A methionine set in a loop was the most distinctive residue of this site on the target, a RidA family protein from Gammaproteobacteria. Around it, the loops offered a nanobody (VHH) both nonpolar side chains and exposed backbone. Every structure and binding effect described here was a computational prediction, not a measurement.

Target sequence: MYRRKNEKIINTKAAPAAIGPYSQGVSFGNLVMTSGQLPLDPTTMAFPEGGVREQTRQSLLNLKAVLEQSGASLDTVLKTTCFLAKMEDFSVFNEVYSEFFGDSGAPARSCIQAGKLPKEALVEIEAIAYIK

Starting nanobody: DVQLVESGGGLVQAGGSLRLSCAASGFTDRVAVAYWGRQAPGKGREWVSGINLIYDLIAYASSVKGRFTISRDNAKNTLYLQMNNLKPEDTALYYCARLTMNLRTGEWERYWGQGTQVTVSS

Computed backbone of the complex, before any changes:
Amino acid sequence: MYRRKNEKIINTKAAPAAIGPYSQGVSFGNLVMTSGQLPLDPTTMAFPEGGVREQTRQSLLNLKAVLEQSGASLDTVLKTTCFLAKMEDFSVFNEVYSEFFGDSGAPARSCIQAGKLPKEALVEIEAIAYIK
Amino acid sequence: DVQLVESGGGLVQAGGSLRLSCAASGFTDRVAVAYWGRQAPGKGREWVSGINLIYDLIAYASSVKGRFTISRDNAKNTLYLQMNNLKPEDTALYYCARLTMNLRTGEWERYWGQGTQVTVSS
């Protein structure tokens, strides 16, 4: 496939390496889309110890790293899509999520329970954002 | 057949040093991470130190940082752990591990060695 005009592949060592046929993120002009961020530590490629609280934090740190590499930020996110392994985890997930996005001006969001996430992850988060 | 074989463990007095080796053979997939873990008697597994081979980044658990040094010899397909200023709480079965990946299929797998015992006497 030919590369499109104004398209850029986003790649940063501050987020888990793409270990399959995908990019960490892609931008087109000022629009940025990220892959779903599993809660892997970028160095160890392991999930953090603990549960959904720790995994949500790691997933959001990974998301933040990909966005910042593109020139976007958490403040310029337009939409998140959040996948939980168990909807029972929603309130704990929300606590961590609000630490990153706040109560005011948060992006649009979808949150659903997945049938199964890769490698038994408890959470996966992707975003659509813009570069100022 | 993939194989990870640890060596270099033993009995050492507190303050002493040991160098662990992990020889790898039979791996055909790309290696994403190579690392050392340990398991003390009656306790869970603890991640100790690792090398992210994609990013060429090294990390250490806080309990060993400054005392342990991870390294590798790519030509010998061997991972090392230099352990200095050993403490009784470092007593454990030390094992090496690898995470492999296949970029075409998206499959990834984790492999473990059998481990080598390190015992630190006070």

Numbering ran sequentially along each chain, without an antibody scheme. At the start, the target's M45 was met by the binder's V33 in CDR1 and by L99 and R110 in CDR3. The target's I19 lay against the binder's M101, L103 and W108, while CDR2 engaged the target's loops around K13 and T43. Each candidate was compared with the template, the best design up to that point.

## Candidate 1: L57->K

The complex with the L57->K variant was predicted to be about as tight as the template's. Leucine and lysine alike only grazed the target's T43, so this CDR2 position probably had room for a charge. Leucine was kept.

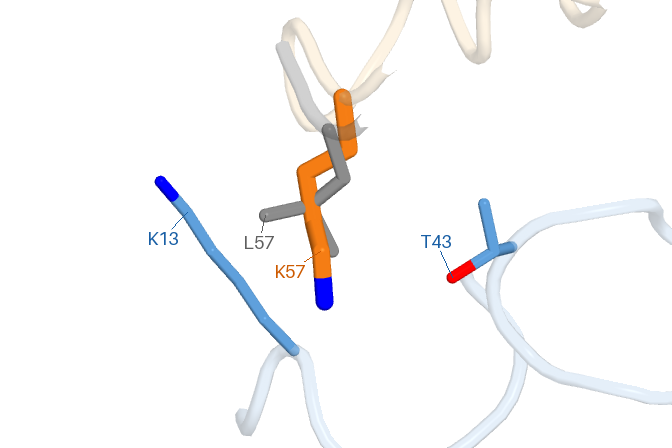
L57->K near the target's K13 and T43, with the old side chain gray, the new one orange and target residues blue. These views use one predicted model apiece and draw its polar contacts as dashes; only those that persist from model to model count as bonds in the text.

## Candidate 2: Y55->N/D56->G

Following Y55->N/D56->G, the binder was expected to bind far less tightly. In CDR2, Y55 had rested against the target's K13 and A17 and hydrogen-bonded to Q24 and the backbone of T12, A15 and A17, while its own backbone bonded to K13. D56 had made no steady contact. The variant could not be placed reliably, and neither replacement was kept.

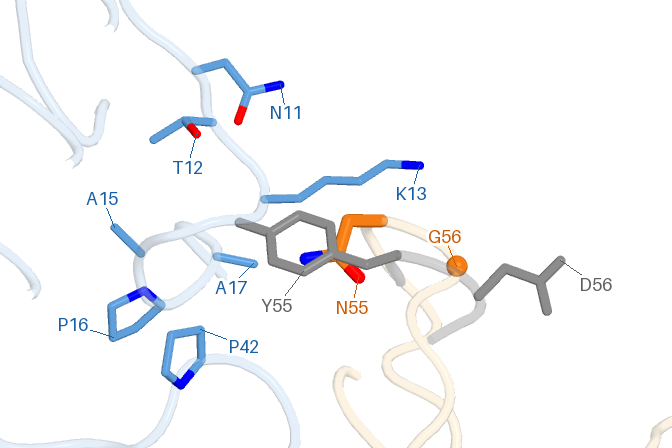
Y55->N/D56->G beside the target's T12, K13, A15 and A17.

## Candidate 3: A32->I/Y55->N

With A32->I/Y55->N applied, predicted binding was reduced. In CDR1, I32 reached the target's I19 and M45, where alanine had made no steady contact, but N55 merely leaned on the target's K13. The binder shifted: L57 met K13 and W108 met M45, while L103 left I19 and the hydrogen bonds from W108 to K119 and R110 to M45 disappeared. The template stood.

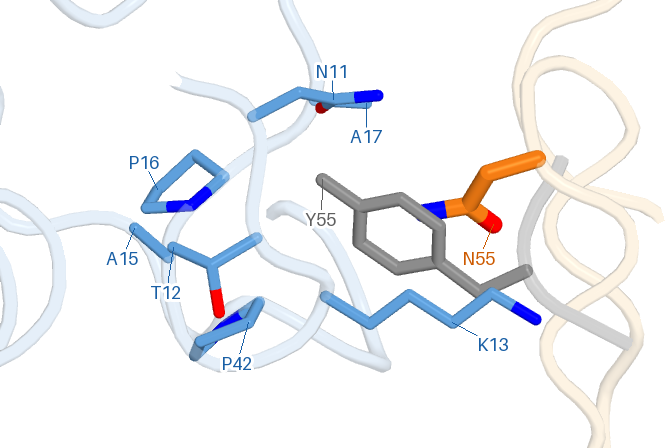
Y55->N, one replacement of the pair, beside the target's K13, A15 and A17.

## Candidate 4: R110->W

The modelled complex with the R110->W variant was far weaker than the template's. Arginine had hydrogen-bonded to the backbone of the target's M45, and with tryptophan no dependable arrangement emerged. A rigid indole may have been hard to accommodate at this point in CDR3, and it was not retained.

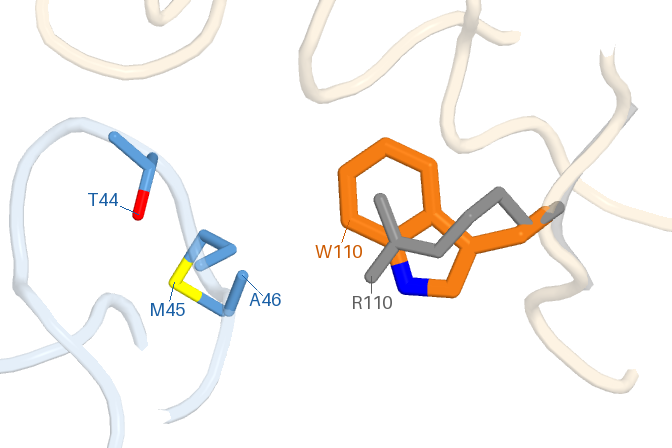
R110->W near the target's T44, M45 and A46.

## Candidate 5: Y55->I/R110->D

Following Y55->I/R110->D, the binder was predicted to hold the target far less tightly. The pair removed both the tyrosine that had lain along the target's T12 to A17 loop and the arginine that had reached its M45 backbone. The resulting geometry was uncertain, and the loss could not be apportioned between the replacements. The template was unchanged.

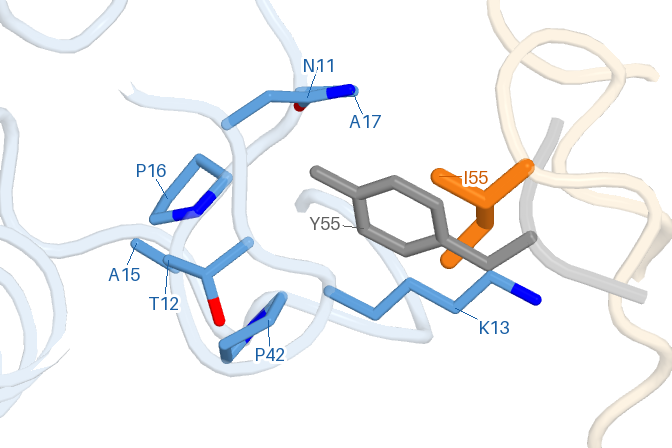
Y55->I beside the target's T12, K13, A15 and A17.

## Candidate 6: Y55->N

With Y55->N applied alone, computed binding was greatly reduced. No trustworthy placement was found, and this time the loss belonged to position 55. Asparagine can form hydrogen bonds, but it presumably lacked the reach and broad face with which tyrosine had covered the target's K13 and A17. Tyrosine stayed.

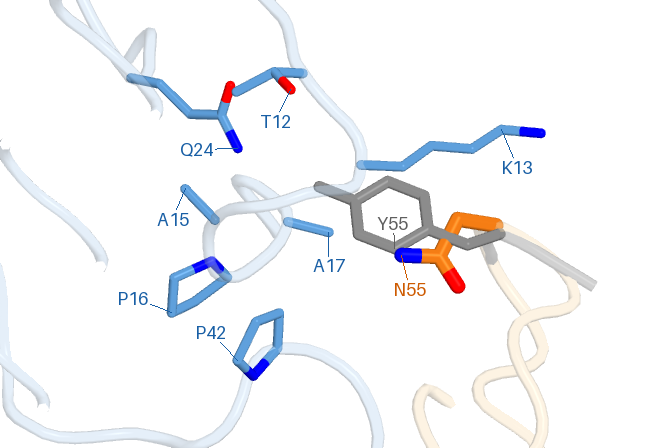
Y55->N among the target's T12, K13, A15, A17 and Q24.

## Candidate 7: A32->I

The complex with the A32->I variant was predicted to be tighter than the template's. Where alanine had made no lasting contact, isoleucine bridged the target's I19 and M45, probably burying more nonpolar surface. The binder's W108 also gained contact with M45, although L103 left I19 and R110 lost its hydrogen bond to M45, which suggested that bond was dispensable. The same bridge may have softened the loss in candidate 3. This variant became the template.

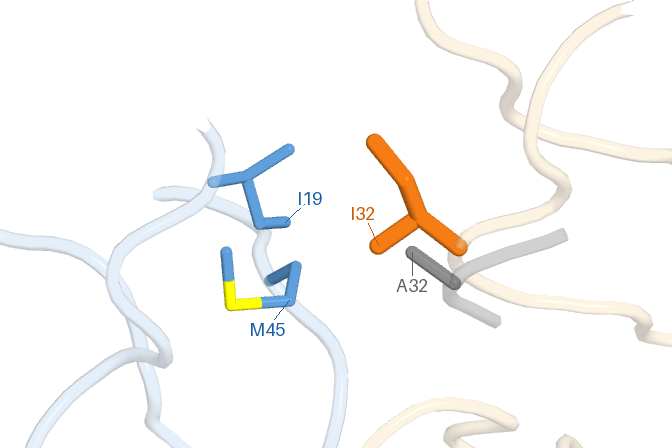
A32->I with the target's I19 and M45.

## Candidate 8: I32->T

Following I32->T, the binder was expected to bind far less tightly. The contacts with the target's I19 and M45 gave way to an unresolved arrangement. Threonine is branched like isoleucine but smaller, and its hydroxyl was probably ill suited to those nonpolar neighbours. I32 remained.

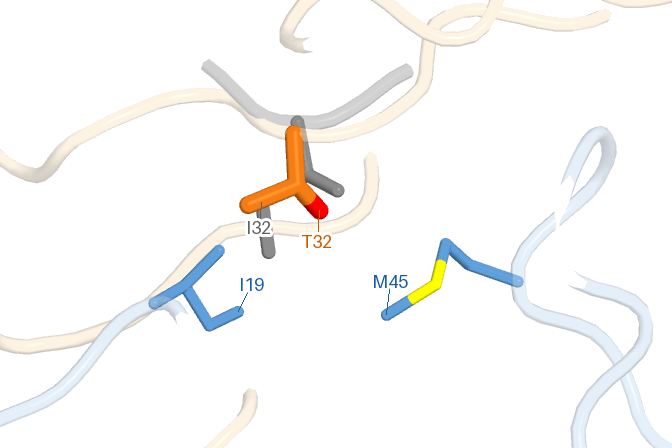
I32->T with the target's I19 and M45.

## Candidate 9: I32->W/L57->N

With I32->W/L57->N applied, predicted binding fell sharply. I32 had fitted against the target's I19 and M45, whereas L57 had only brushed its K13 and T43. Crowding by tryptophan was a plausible cause, but the variant could not be positioned with confidence and neither replacement was tested alone. Both were dropped.

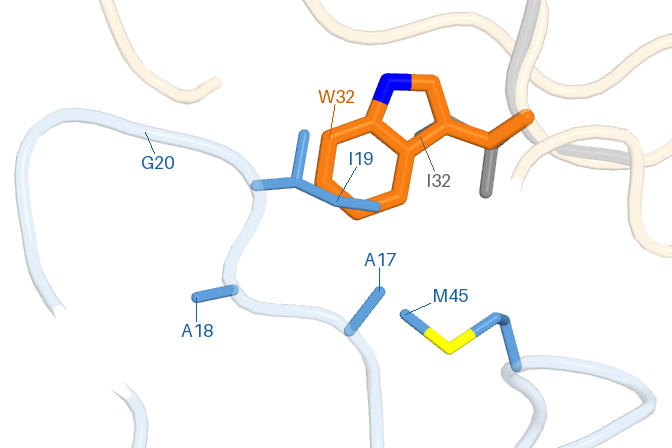
I32->W, laid onto the earlier design's pose, near the target's A17, I19 and M45.

## Candidate 10: Y55->W/M101->V

The modelled complex with the Y55->W/M101->V variant was tighter than the template's. W55 spread across the target's N11, T12, K13 and A17 and kept a hydrogen bond to the A15 backbone, giving up tyrosine's contact with P16 and its bonds to T12, A17 and Q24. In CDR3, V101 touched the target's I19 as methionine had. A broader aromatic face may have outweighed the lost bonds, though the gain could be assigned only to the pair. Both entered the template.

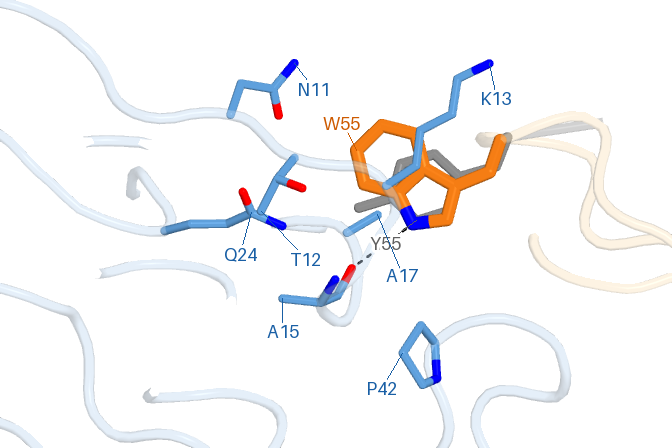
Y55->W beside the target's N11, T12, K13, A15 and A17.

## Candidate 11: W55->I

Following W55->I, the binder was predicted to bind far less tightly, and its placement became doubtful. Isoleucine offered neither a flat ring to lie along the target's N11 to A17 loop nor a side-chain donor for the A15 backbone. Hydrophobicity alone seemed insufficient, and W55 was retained.

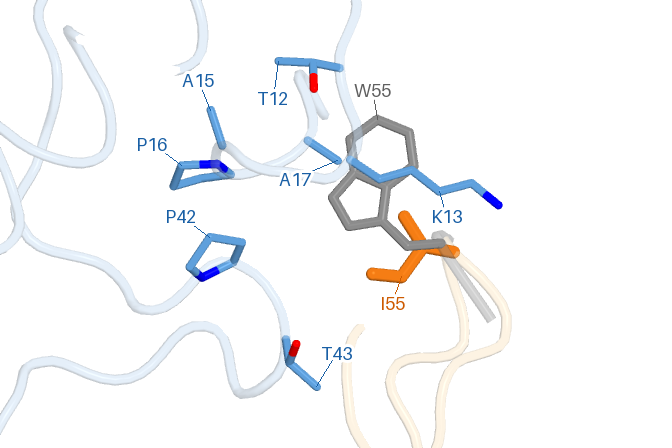
W55->I beside the target's T12, K13, A15 and A17.

## Candidate 12: W55->V

With W55->V applied, computed binding was again greatly reduced. Valine touched the target's K13 and bonded to it through the binder's backbone, but the contacts with N11, T12, A15 and A17 were gone. It was apparently too short to span the loop, and the template stood.

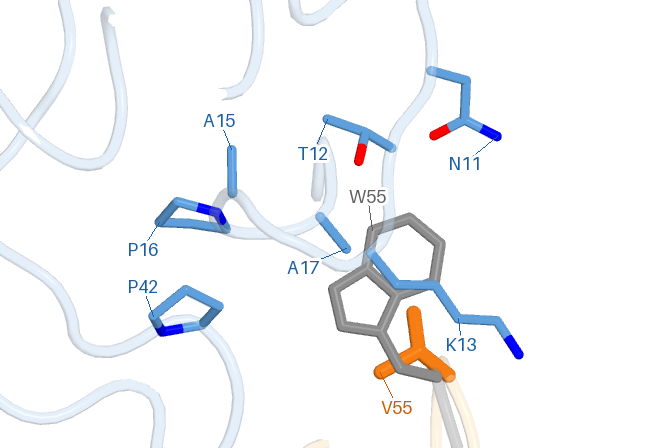
W55->V beside the target's N11, T12, K13, A15 and A17.

## Candidate 13: W55->L/L99->G

The complex with the W55->L/L99->G variant was predicted to be far weaker than the template's. W55 had covered the target's K13 loop, while L99 had only skimmed its M45. No reliable geometry emerged. Loss of the ring would fit the earlier results at position 55, but glycine might also have loosened CDR3. Neither was carried forward.

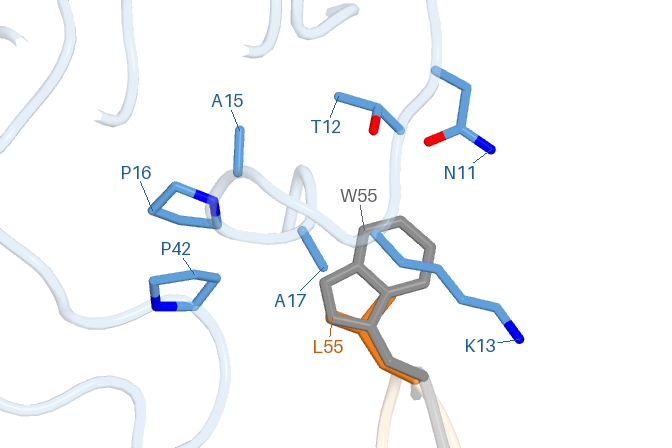
W55->L beside the target's N11, K13, A15 and A17.

## Candidate 14: V101->M/R110->D

Following V101->M/R110->D, the binder was expected to bind more tightly. The restored methionine met the target's I19 as valine had, and neither residue at 110 made a steady contact, so the replaced side chains' own contacts did not explain the gain. Elsewhere, the binder's L99 reached the target's K119, L103 returned to I19, and the W55 backbone bonded to K13, perhaps reflecting a small resettling of the loops. The pair passed into the template.

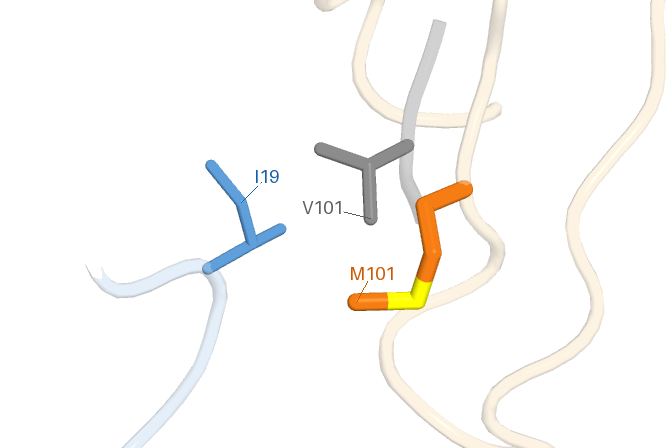
V101->M with the target's I19.

## Candidate 15: W108->V

With W108->V applied, predicted binding was much reduced. Tryptophan had pressed against the target's M45 and K119, whereas valine scarcely reached I19 and K119. The binder's L99 and L103 also lost their contacts with K119 and I19, respectively, suggesting that the large ring supported its CDR3 neighbours as well. W108 was kept.

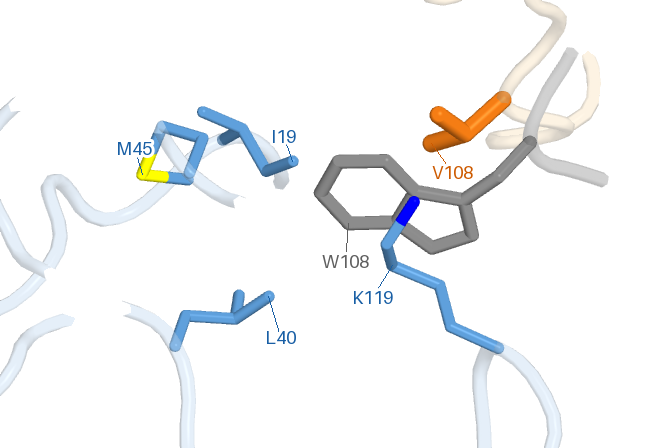
W108->V among the target's I19, L40, M45 and K119.

## Candidate 16: I32->Y/V33->S

The modelled complex with the I32->Y/V33->S variant was far weaker than the template's. In CDR1, I32 had lain against the target's I19 and M45, and V33 against its T44 and M45. The variant had no well-defined placement. Tyrosine may have been too bulky, or serine too small and polar, but their effects were not separated. Both were set aside.

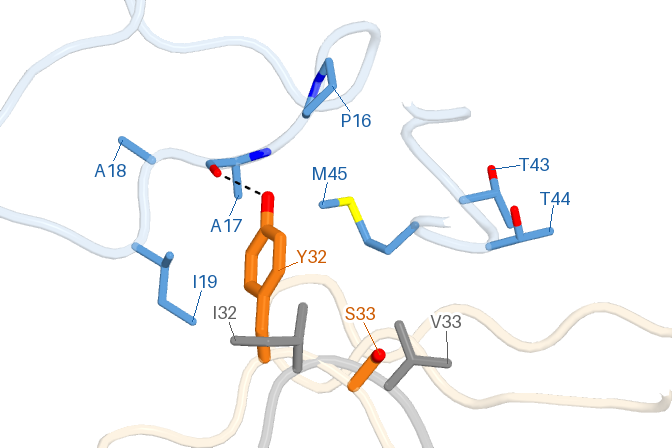
I32->Y/V33->S near the target's I19, T44 and M45.

## The design and its site

Candidate 14 ranked highest overall. It differed from the start by A32->I/Y55->W/R110->D, with far better predicted binding and a confidently modelled interface.

Final nanobody: DVQLVESGGGLVQAGGSLRLSCAASGFTDRVIVAYWGRQAPGKGREWVSGINLIWDLIAYASSVKGRFTISRDNAKNTLYLQMNNLKPEDTALYYCARLTMNLRTGEWEDYWGQGTQVTVSS

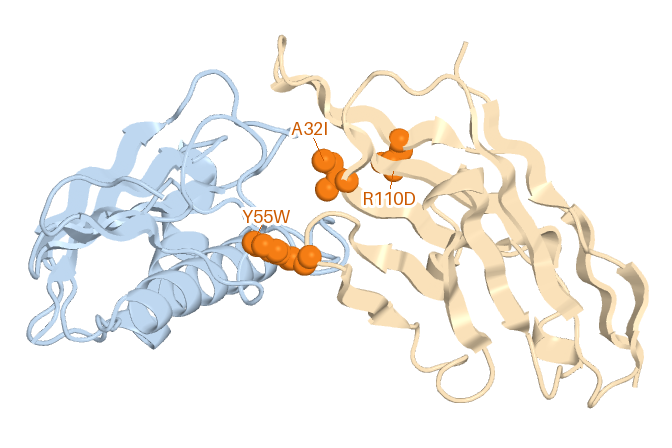
The whole final complex, with the target pale blue, the binder pale orange and side chains that differ from the start as orange spheres.

The predictions favored a large aromatic residue at binder position 55, able to lie along the target's N11 to A17 loop and donate a hydrogen bond to its backbone. They also favored isoleucine at 32, bridging the target's I19 and M45, and tryptophan at 108, against its M45 and K119. Nonpolar side chains surrounded these anchors: the binder's V33 and L99 met M45, and its I54, M101 and L103 met I19. The binder's N52 bonded to the backbone of the target's P42 and T43, with L57 against T43 and framework W47 against T44.

Charge appeared acceptable at the margins, as lysine at 57 or, alongside M101, aspartate at 110. The predictions disfavored asparagine or aliphatic residues at 55, threonine at 32, valine at 108 and tryptophan at 110. On the weaker evidence of paired replacements, they also argued against aromatic bulk at 32 and against trimming the nonpolar side chains at 33 and 99.